The target is a MarR family transcriptional regulator from Mycobacterium, or possibly one domain of it, with the sequence: MTQSDGRHHESGIRAEEFLRKRLLLDGLAMCVPMAHVTSVMRREQLADTVAGQQDVVLHTIRSLLDDGLMKIGEILGASDERVVPWDLSIDAAMDRVRDLFVGHCDEPTLWDLTIWLQLTPEGERLAESLQSRQ

The starting design is an 82-residue minibinder: SDNMTEEELKKEIARLKEEAEKAVEKKKKEVAGDPKARENTLRRESFFEDLVEFIEENPEMDKTALQKYRRALIYFLGQINK

Predicted structure:
Amino acid sequence: MTQSDGRHHESGIRAEEFLRKRLLLDGLAMCVPMAHVTSVMRREQLADTVAGQQDVVLHTIRSLLDDGLMKIGEILGASDERVVPWDLSIDAAMDRVRDLFVGHCDEPTLWDLTIWLQLTPEGERLAESLQSRQ
Amino acid sequence: SDNMTEEELKKEIARLKEEAEKAVEKKKKEVAGDPKARENTLRRESFFEDLVEFIEENPEMDKTALQKYRRALIYFLGQINK
Repeated sequence: MTQSDGRHHESGIRAEEFLRKRLLLDGLAMCVPMAHVTSVMRREQLADTVAGQQDVVLHTIRSLLDDGLMKIGEILGASDERVVPWDLSIDAAMDRVRDLFVGHCDEPTLWDLTIWLQLTPEGERLAESLQSRQ
Repeated sequence: SDNMTEEELKKEIARLKEEAEKAVEKKKKEVAGDPKARENTLRRESFFEDLVEFIEENPEMDKTALQKYRRALIYFLGQINK
């Protein structure tokens, strides 16, 4: 039991590092909706349970916000090229993400194209550095 | 836009999807000789493929969800045509 719990925690950290890099790189091409985040989780098999997938996504988004690498909000208007950040603290934004993504996990249309991430200028510089090392 | 019926939204989404498919193929030809632009185009195509898969997996979306998908396709068209 304890070893299994430890293995899931360590696997989750590696999955978070993978997802974080992937979202930074995808952000160079366009703003990233939650629908795409969950597709990456499934295609890359970054967790083997729904709860595990939710934890990886939540921790990854939190890390990107805490580090000032991405902002979170919604796409406004037709042809908008930017995310308008929710007028919320990081804690409150993560509460909203959890309420939608975890609390309504069986209703993906409530969050899949409602929650969007966009690189900040600092995030763009980091992502470009990552892209040049490929 | 906000006044579109559910049926009108479904027709518009089908039209935008076809337009997006054509835009992806056109852009791939335009950037074939540019590795960085090609990578960005492939990432945008991956997003488009995710949208299409989700639309097909949720054929009974309500009007609010359909409006979000229409908006996402319009956004995608803006990005792929840059």

The site combines nonpolar target residues, including A29, M30, P33, L113 and W116, with polar and charged ones such as D26, H36, S39, R42, R43 and E81. The binder faces it with its second and third helices. All structures and binding outcomes described here come from computation, and none has been measured. Each mutant is compared with the parent sequence, the best design up to that point, and its substitutions are carried forward only if it improves on that parent.

## Mutant F47Y/Y69H

F47Y/Y69H is predicted to be tolerated, and the parent sequence stays in place. In the second helix, Y47 rests on target M30, P33 and W116, just as phenylalanine does. In the third, H69 stays against target L113 but gives up the tyrosine's hydrogen bond to D112, suggesting that this bond is dispensable.

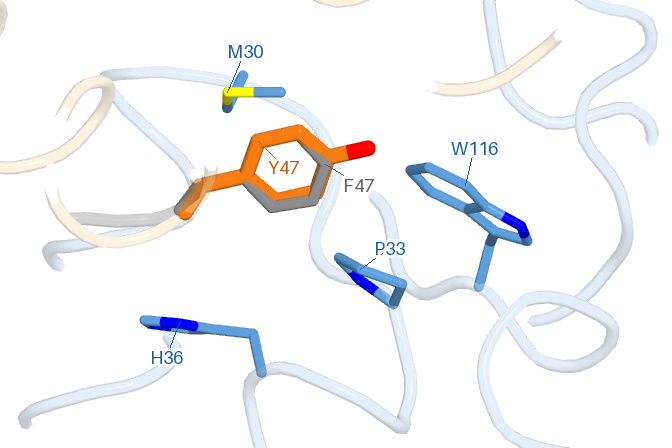
F47Y beside target M30, P33, H36 and W116, with the old side chain in gray, the new one in orange and target residues in blue. Only one of the repeated predictions is pictured each time, with dashes for its possible hydrogen bonds; the description keeps to bonds found in a majority of the models.

## Mutant R44S/Y75R

R44S/Y75R is predicted to bind more weakly. Binder R44 lies across target A29 and M30 and hydrogen-bonds to the A29 backbone, whereas the short serine scarcely reaches either. Arginine at 75 finds the backbone of target E81, but loses the tyrosine's packing on M30 and W116 and its hydrogen bond to the C31 backbone. Both substitutions withdraw from target M30, and either could be responsible.

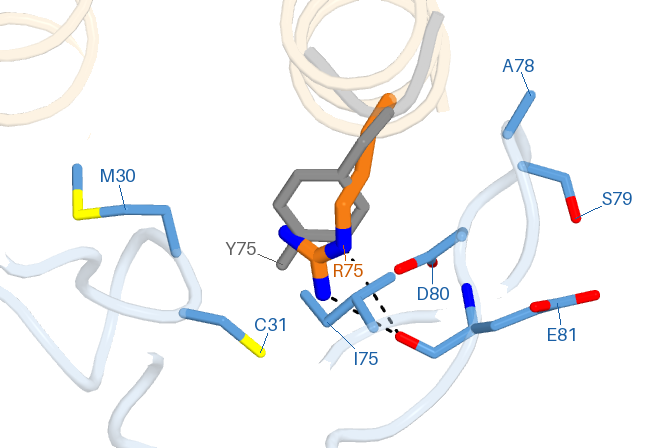
Y75R with target M30, C31, I75 and E81.

## Mutant E39Q/F47Y

The pair E39Q/F47Y is predicted to weaken binding. Binder E39 only grazes target Q131 and Q134, and glutamine makes no lasting contact. Y47 keeps the packing of phenylalanine and adds target H36. The earlier tolerance of F47Y casts some suspicion on E39Q, but the contacts offer no clear explanation.

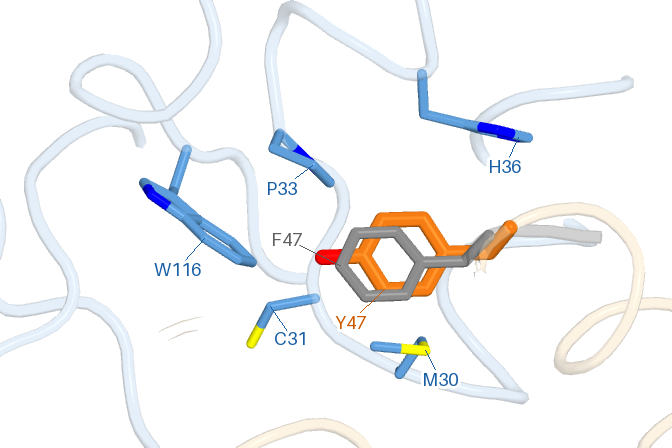
F47Y among target M30, C31, P33, H36 and W116.

## Mutant I74V/Q79Y

I74V/Q79Y is predicted to bind far worse. Shortening binder residue 74 removes its contact with target A78, while Y79 keeps the glutamine's contact with M30 and also meets E81. Binder Y69 loses its hydrogen bond to target D112. A bulky ring may fit poorly at the end of the third helix, although these modest changes hardly account for so large an effect.

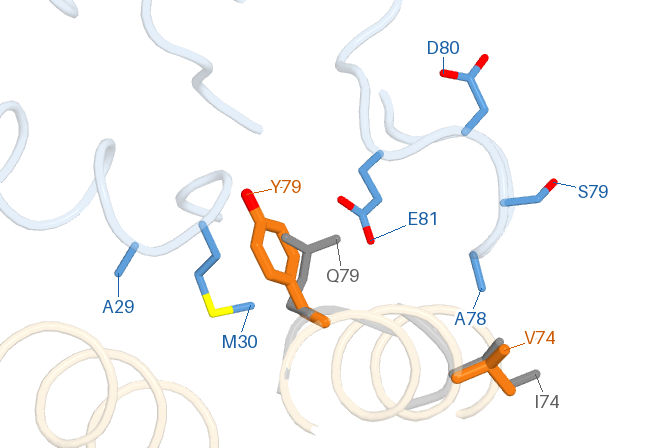
I74V and Q79Y near target A29, M30, A78 and E81.

## Mutant K36Q/K82H

K36Q/K82H is predicted to leave binding essentially unchanged. Q36 forms a hydrogen bond to target Q131, which the lysine only brushes, while H82 gives up the terminal lysine's salt bridge to target E81. The changes may offset each other, or both peripheral contacts may matter little.

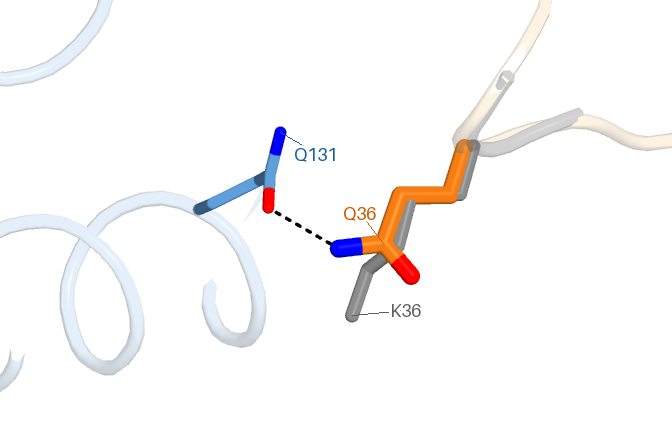
K36Q next to target Q131.

## Mutant R43K/F54L

R43K/F54L is predicted to bind more tightly and becomes the parent sequence. Binder K43 preserves the salt bridge to target D26 and the contact with A29, loses L25, and remains near the like charge of R22. Where F54 hardly meets target D112, leucine settles against both D112 and L113. A smaller, nonplanar side chain plausibly fits this surface better, though the two substitutions are not separated here.

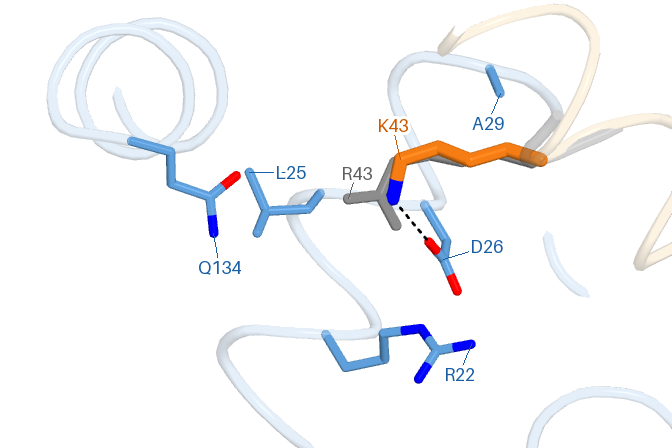
R43K with target R22, L25, D26 and A29.

## Mutant F47L/D50A

F47L/D50A is predicted to be damaging. L47 still touches target M30, exchanging D26 and H36 for P33. Alanine at 50, however, cannot reproduce the aspartate's hydrogen bonds to target H36 and S39 or its salt bridge to target R43. Binder K43 also loses its bridge to D26. New salt bridges from binder E49 and E57 apparently fail to compensate, and the lost polar network is the likeliest cause.

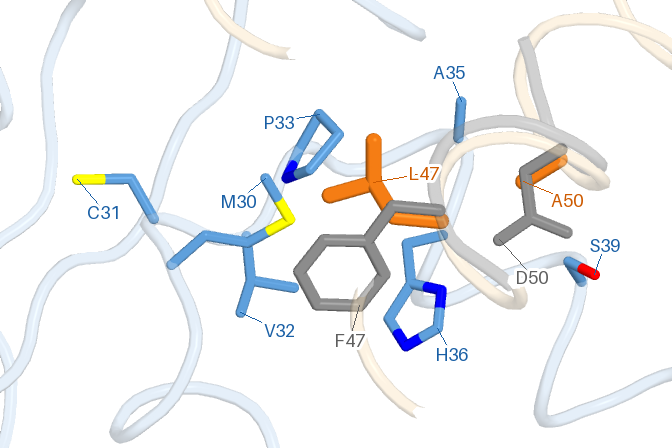
F47L and D50A facing target M30, P33, A35, H36 and S39.

## Mutant L54V/Y69Q

L54V/Y69Q is predicted to bind about as well as the parent sequence. Valine covers target D112 and L113 as leucine does, so a compact aliphatic residue appears sufficient at 54. Q69 largely lets go of target L113, again suggesting that position 69 contributes little.

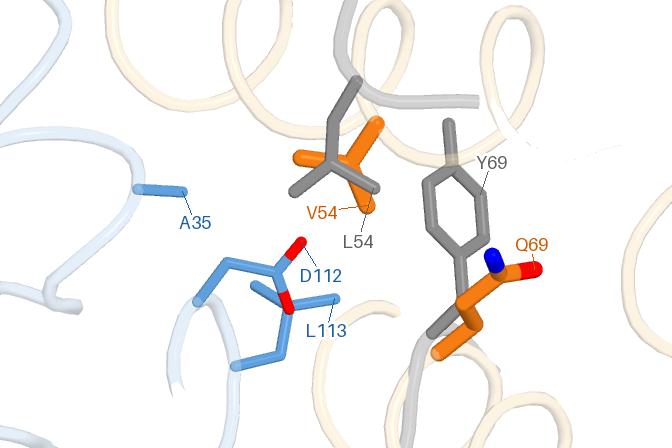
L54V and Y69Q beside target A35, D112 and L113.

## Mutant L54P/Y75L

L54P/Y75L is predicted to weaken binding severely. P54 loses contact with target D112 and L113, and proline, lacking a backbone amide hydrogen, may also distort the second helix. L75 retains target I75 and E81 but loses M30, C31 and W116, and has no hydroxyl to offer the C31 backbone. Both substitutions could contribute to the decline.

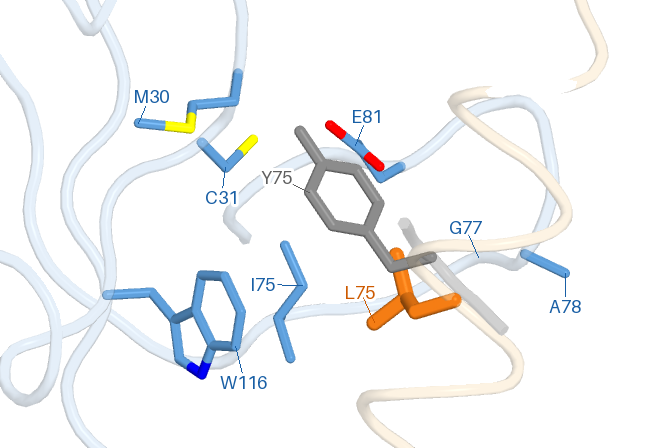
Y75L with target M30, C31, I75, E81 and W116.

## Mutant E39N/I74L

The substitutions E39N/I74L are predicted to be tolerated. N39, like the glutamate, makes only glancing contact with target Q131. Binder I74 rests on target S79 in this parent, while leucine merely skims A78. Neither position seems to bear much of the interface.

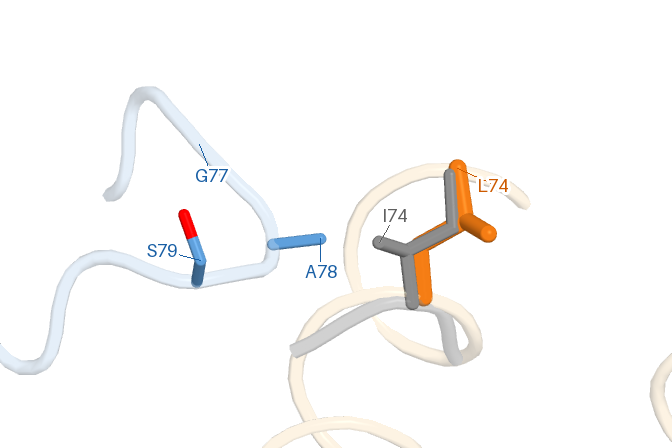
I74L near target G77, A78 and S79.

## Mutant E49Q/E53F

For E49Q/E53F, predicted binding hardly changes. Binder residue 49 has no persistent target contact in either form. At 53, the salt bridge to target R42 gives way to a phenyl ring lying against the same arginine. Aromatic rings often associate with arginine, so one interaction may replace the other.

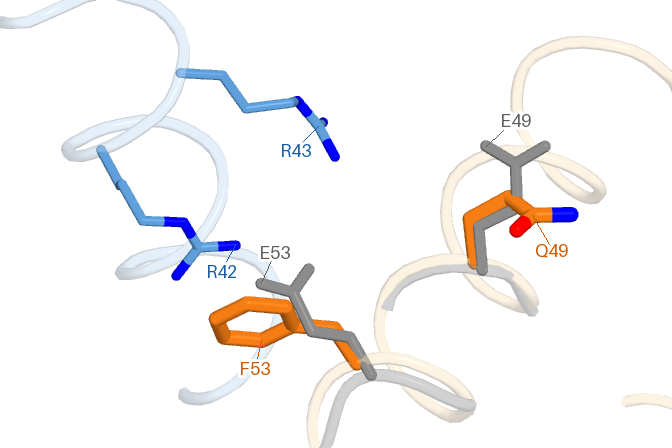
E49Q and E53F opposite target R42 and R43.

## Mutant R44M/Y69M

R44M/Y69M is predicted to be neutral. M44 cannot make the arginine's hydrogen bond to the target A29 backbone, but it lies against both A29 and M30. M69 keeps the contact with target L113. Set beside the serine variant, this suggests that reach and packing matter more at 44 than positive charge.

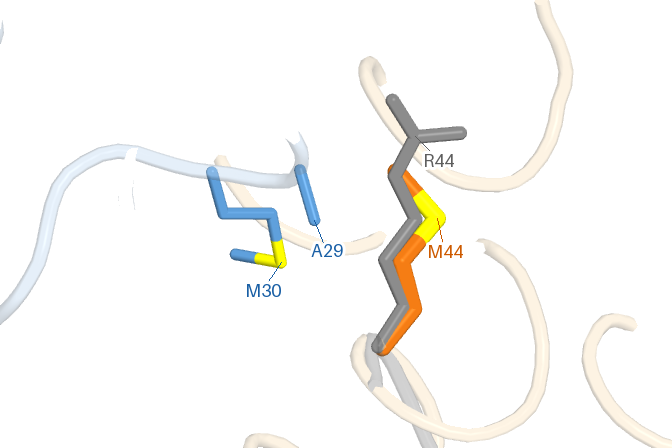
R44M against target A29 and M30.

## Mutant K43R/F47I

K43R/F47I is predicted to strengthen binding and is carried forward as the parent sequence. The restored binder R43 keeps the salt bridge to target D26 and trades contact with A29 for L25. I47 packs against target M30, P33 and H36, gaining P33 and releasing D26 relative to phenylalanine. Binder K36 and E39 also engage target Q131, and K36 hydrogen-bonds to S132. The branched isoleucine may seat the helix better on this largely nonpolar patch, but its effect is not isolated from that of the arginine.

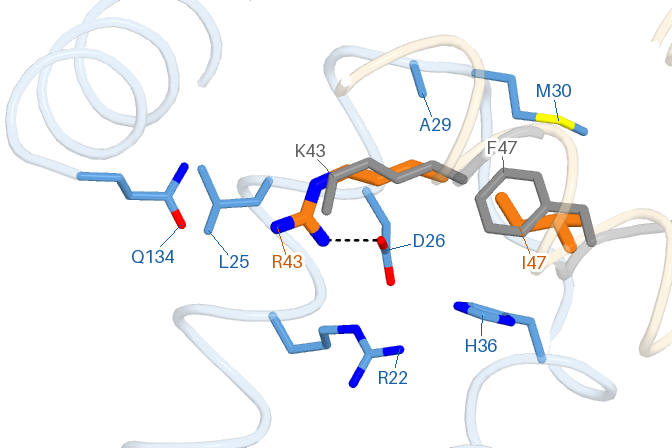
K43R and F47I with target R22, L25, D26, A29, M30 and H36.

## Mutant E53D/K68L

E53D/K68L is predicted to bind much like the new parent sequence. The shorter D53 no longer reaches target R42, and L68 replaces the lysine's hydrogen bond to target T114 with simple packing. Neither polar interaction appears essential.

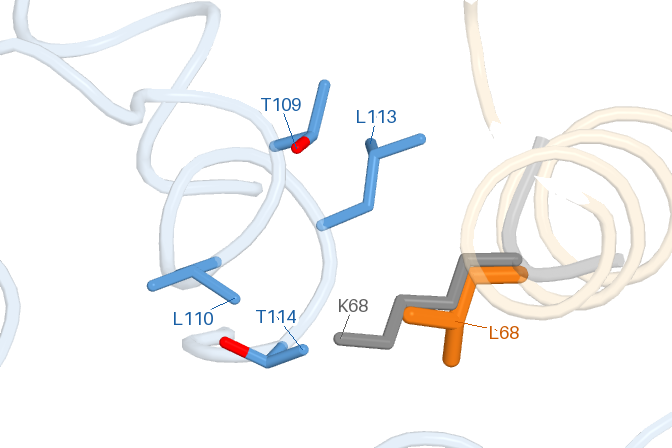
K68L beside target T109, L110, L113 and T114.

## Mutant S46A/I74E

S46A/I74E is predicted to be tolerated. Binder S46 has only marginal contacts with target R22, H36 and R43, so alanine forfeits little. E74 loses the isoleucine's contact with target E81 and just grazes A78. Tolerance of a charge here suggests that position 74 lies at the exposed rim.

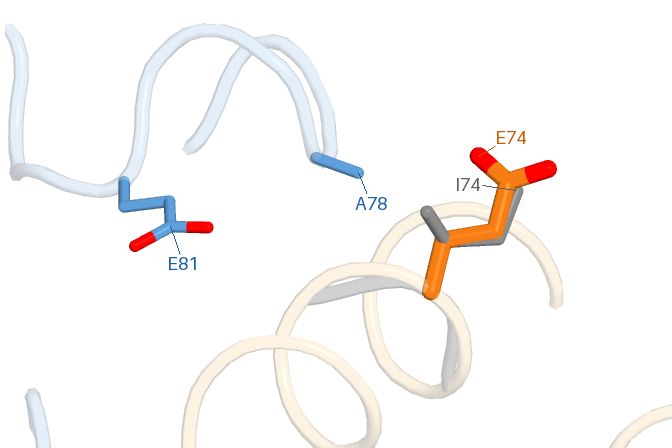
I74E near target A78 and E81.

## Mutant L51E/Y75R

L51E/Y75R is predicted to bind worse. E51 makes more contact than the leucine, but places a carboxylate against the nonpolar target residues L113 and W116, where shedding water is probably costly. R75 gains a salt bridge to target E81 while losing M30, C31 and W116. Every mutant lacking binder Y75 has weaker predicted binding, which points to its importance, although each carries a second substitution.

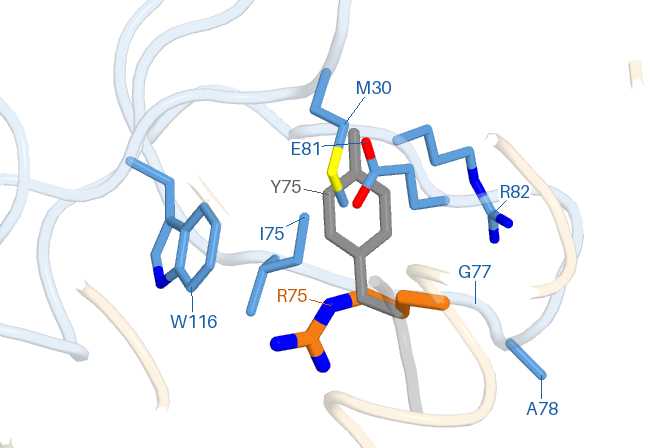
Y75R among target M30, I75, A78, E81 and W116.

## Mutant R44D/R71Y

R44D/R71Y is predicted to bind more weakly. Like serine, aspartate at 44 is too short to cover target A29 and M30, and the arginine's hydrogen bond to the A29 backbone disappears. Y71 lies on target G77 and A78, whereas the arginine meets I75 and E81. The parallel with R44S implicates position 44, without excluding a cost at 71.

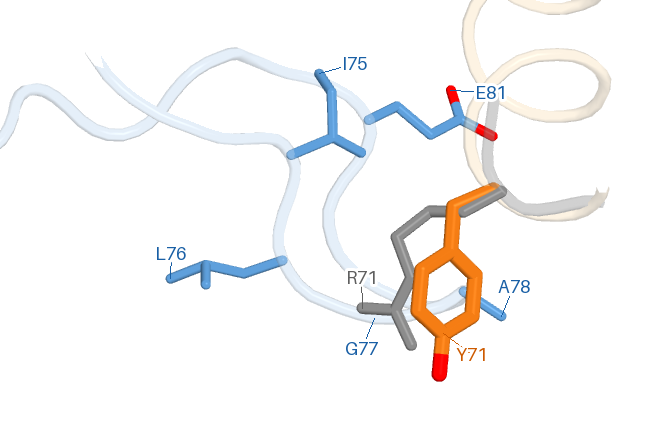
R71Y with target I75, G77, A78 and E81.

## The final design

The best design is the K43R/F47I mutant, with the sequence: SDNMTEEELKKEIARLKEEAEKAVEKKKKEVAGDPKARENTLRRESIFEDLVELIEENPEMDKTALQKYRRALIYFLGQINK

Because binder position 43 returns to arginine, it differs from the start only by F47I/F54L. It is predicted to bind far more tightly than the starting design, and its interface is modelled with confidence.

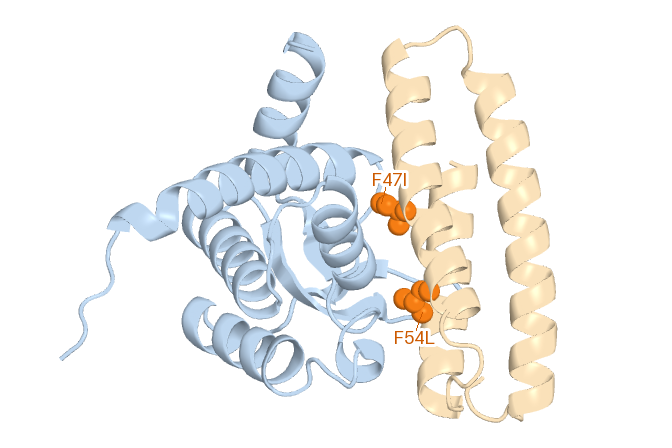
The final complex, with the target in pale blue, the binder in pale orange and the side chains that differ from the start as orange spheres.

## What the target asks of a binder

The predictions favor branched aliphatic residues on the second helix: isoleucine at binder position 47, against target M30, P33 and H36, and leucine or valine at 54, against D112 and L113. They also favor tyrosine at 75, whose ring meets target M30 and W116 while it hydrogen-bonds to the C31 backbone. Around these, the preferred designs keep a long side chain at 44 over target A29 and M30, a basic residue at 43 for target D26, and aspartate at 50 for target H36, S39 and R43.

Binder positions 36, 46, 49, 53, 68, 69 and 82 appear permissive, as does 74 for leucine or glutamate. With the caution that all were tested in pairs, the predictions argue against short polar residues at 44, alanine at 50, a carboxylate at 51, proline at 54, the I74V/Q79Y combination, and giving up Y75, even in exchange for a salt bridge.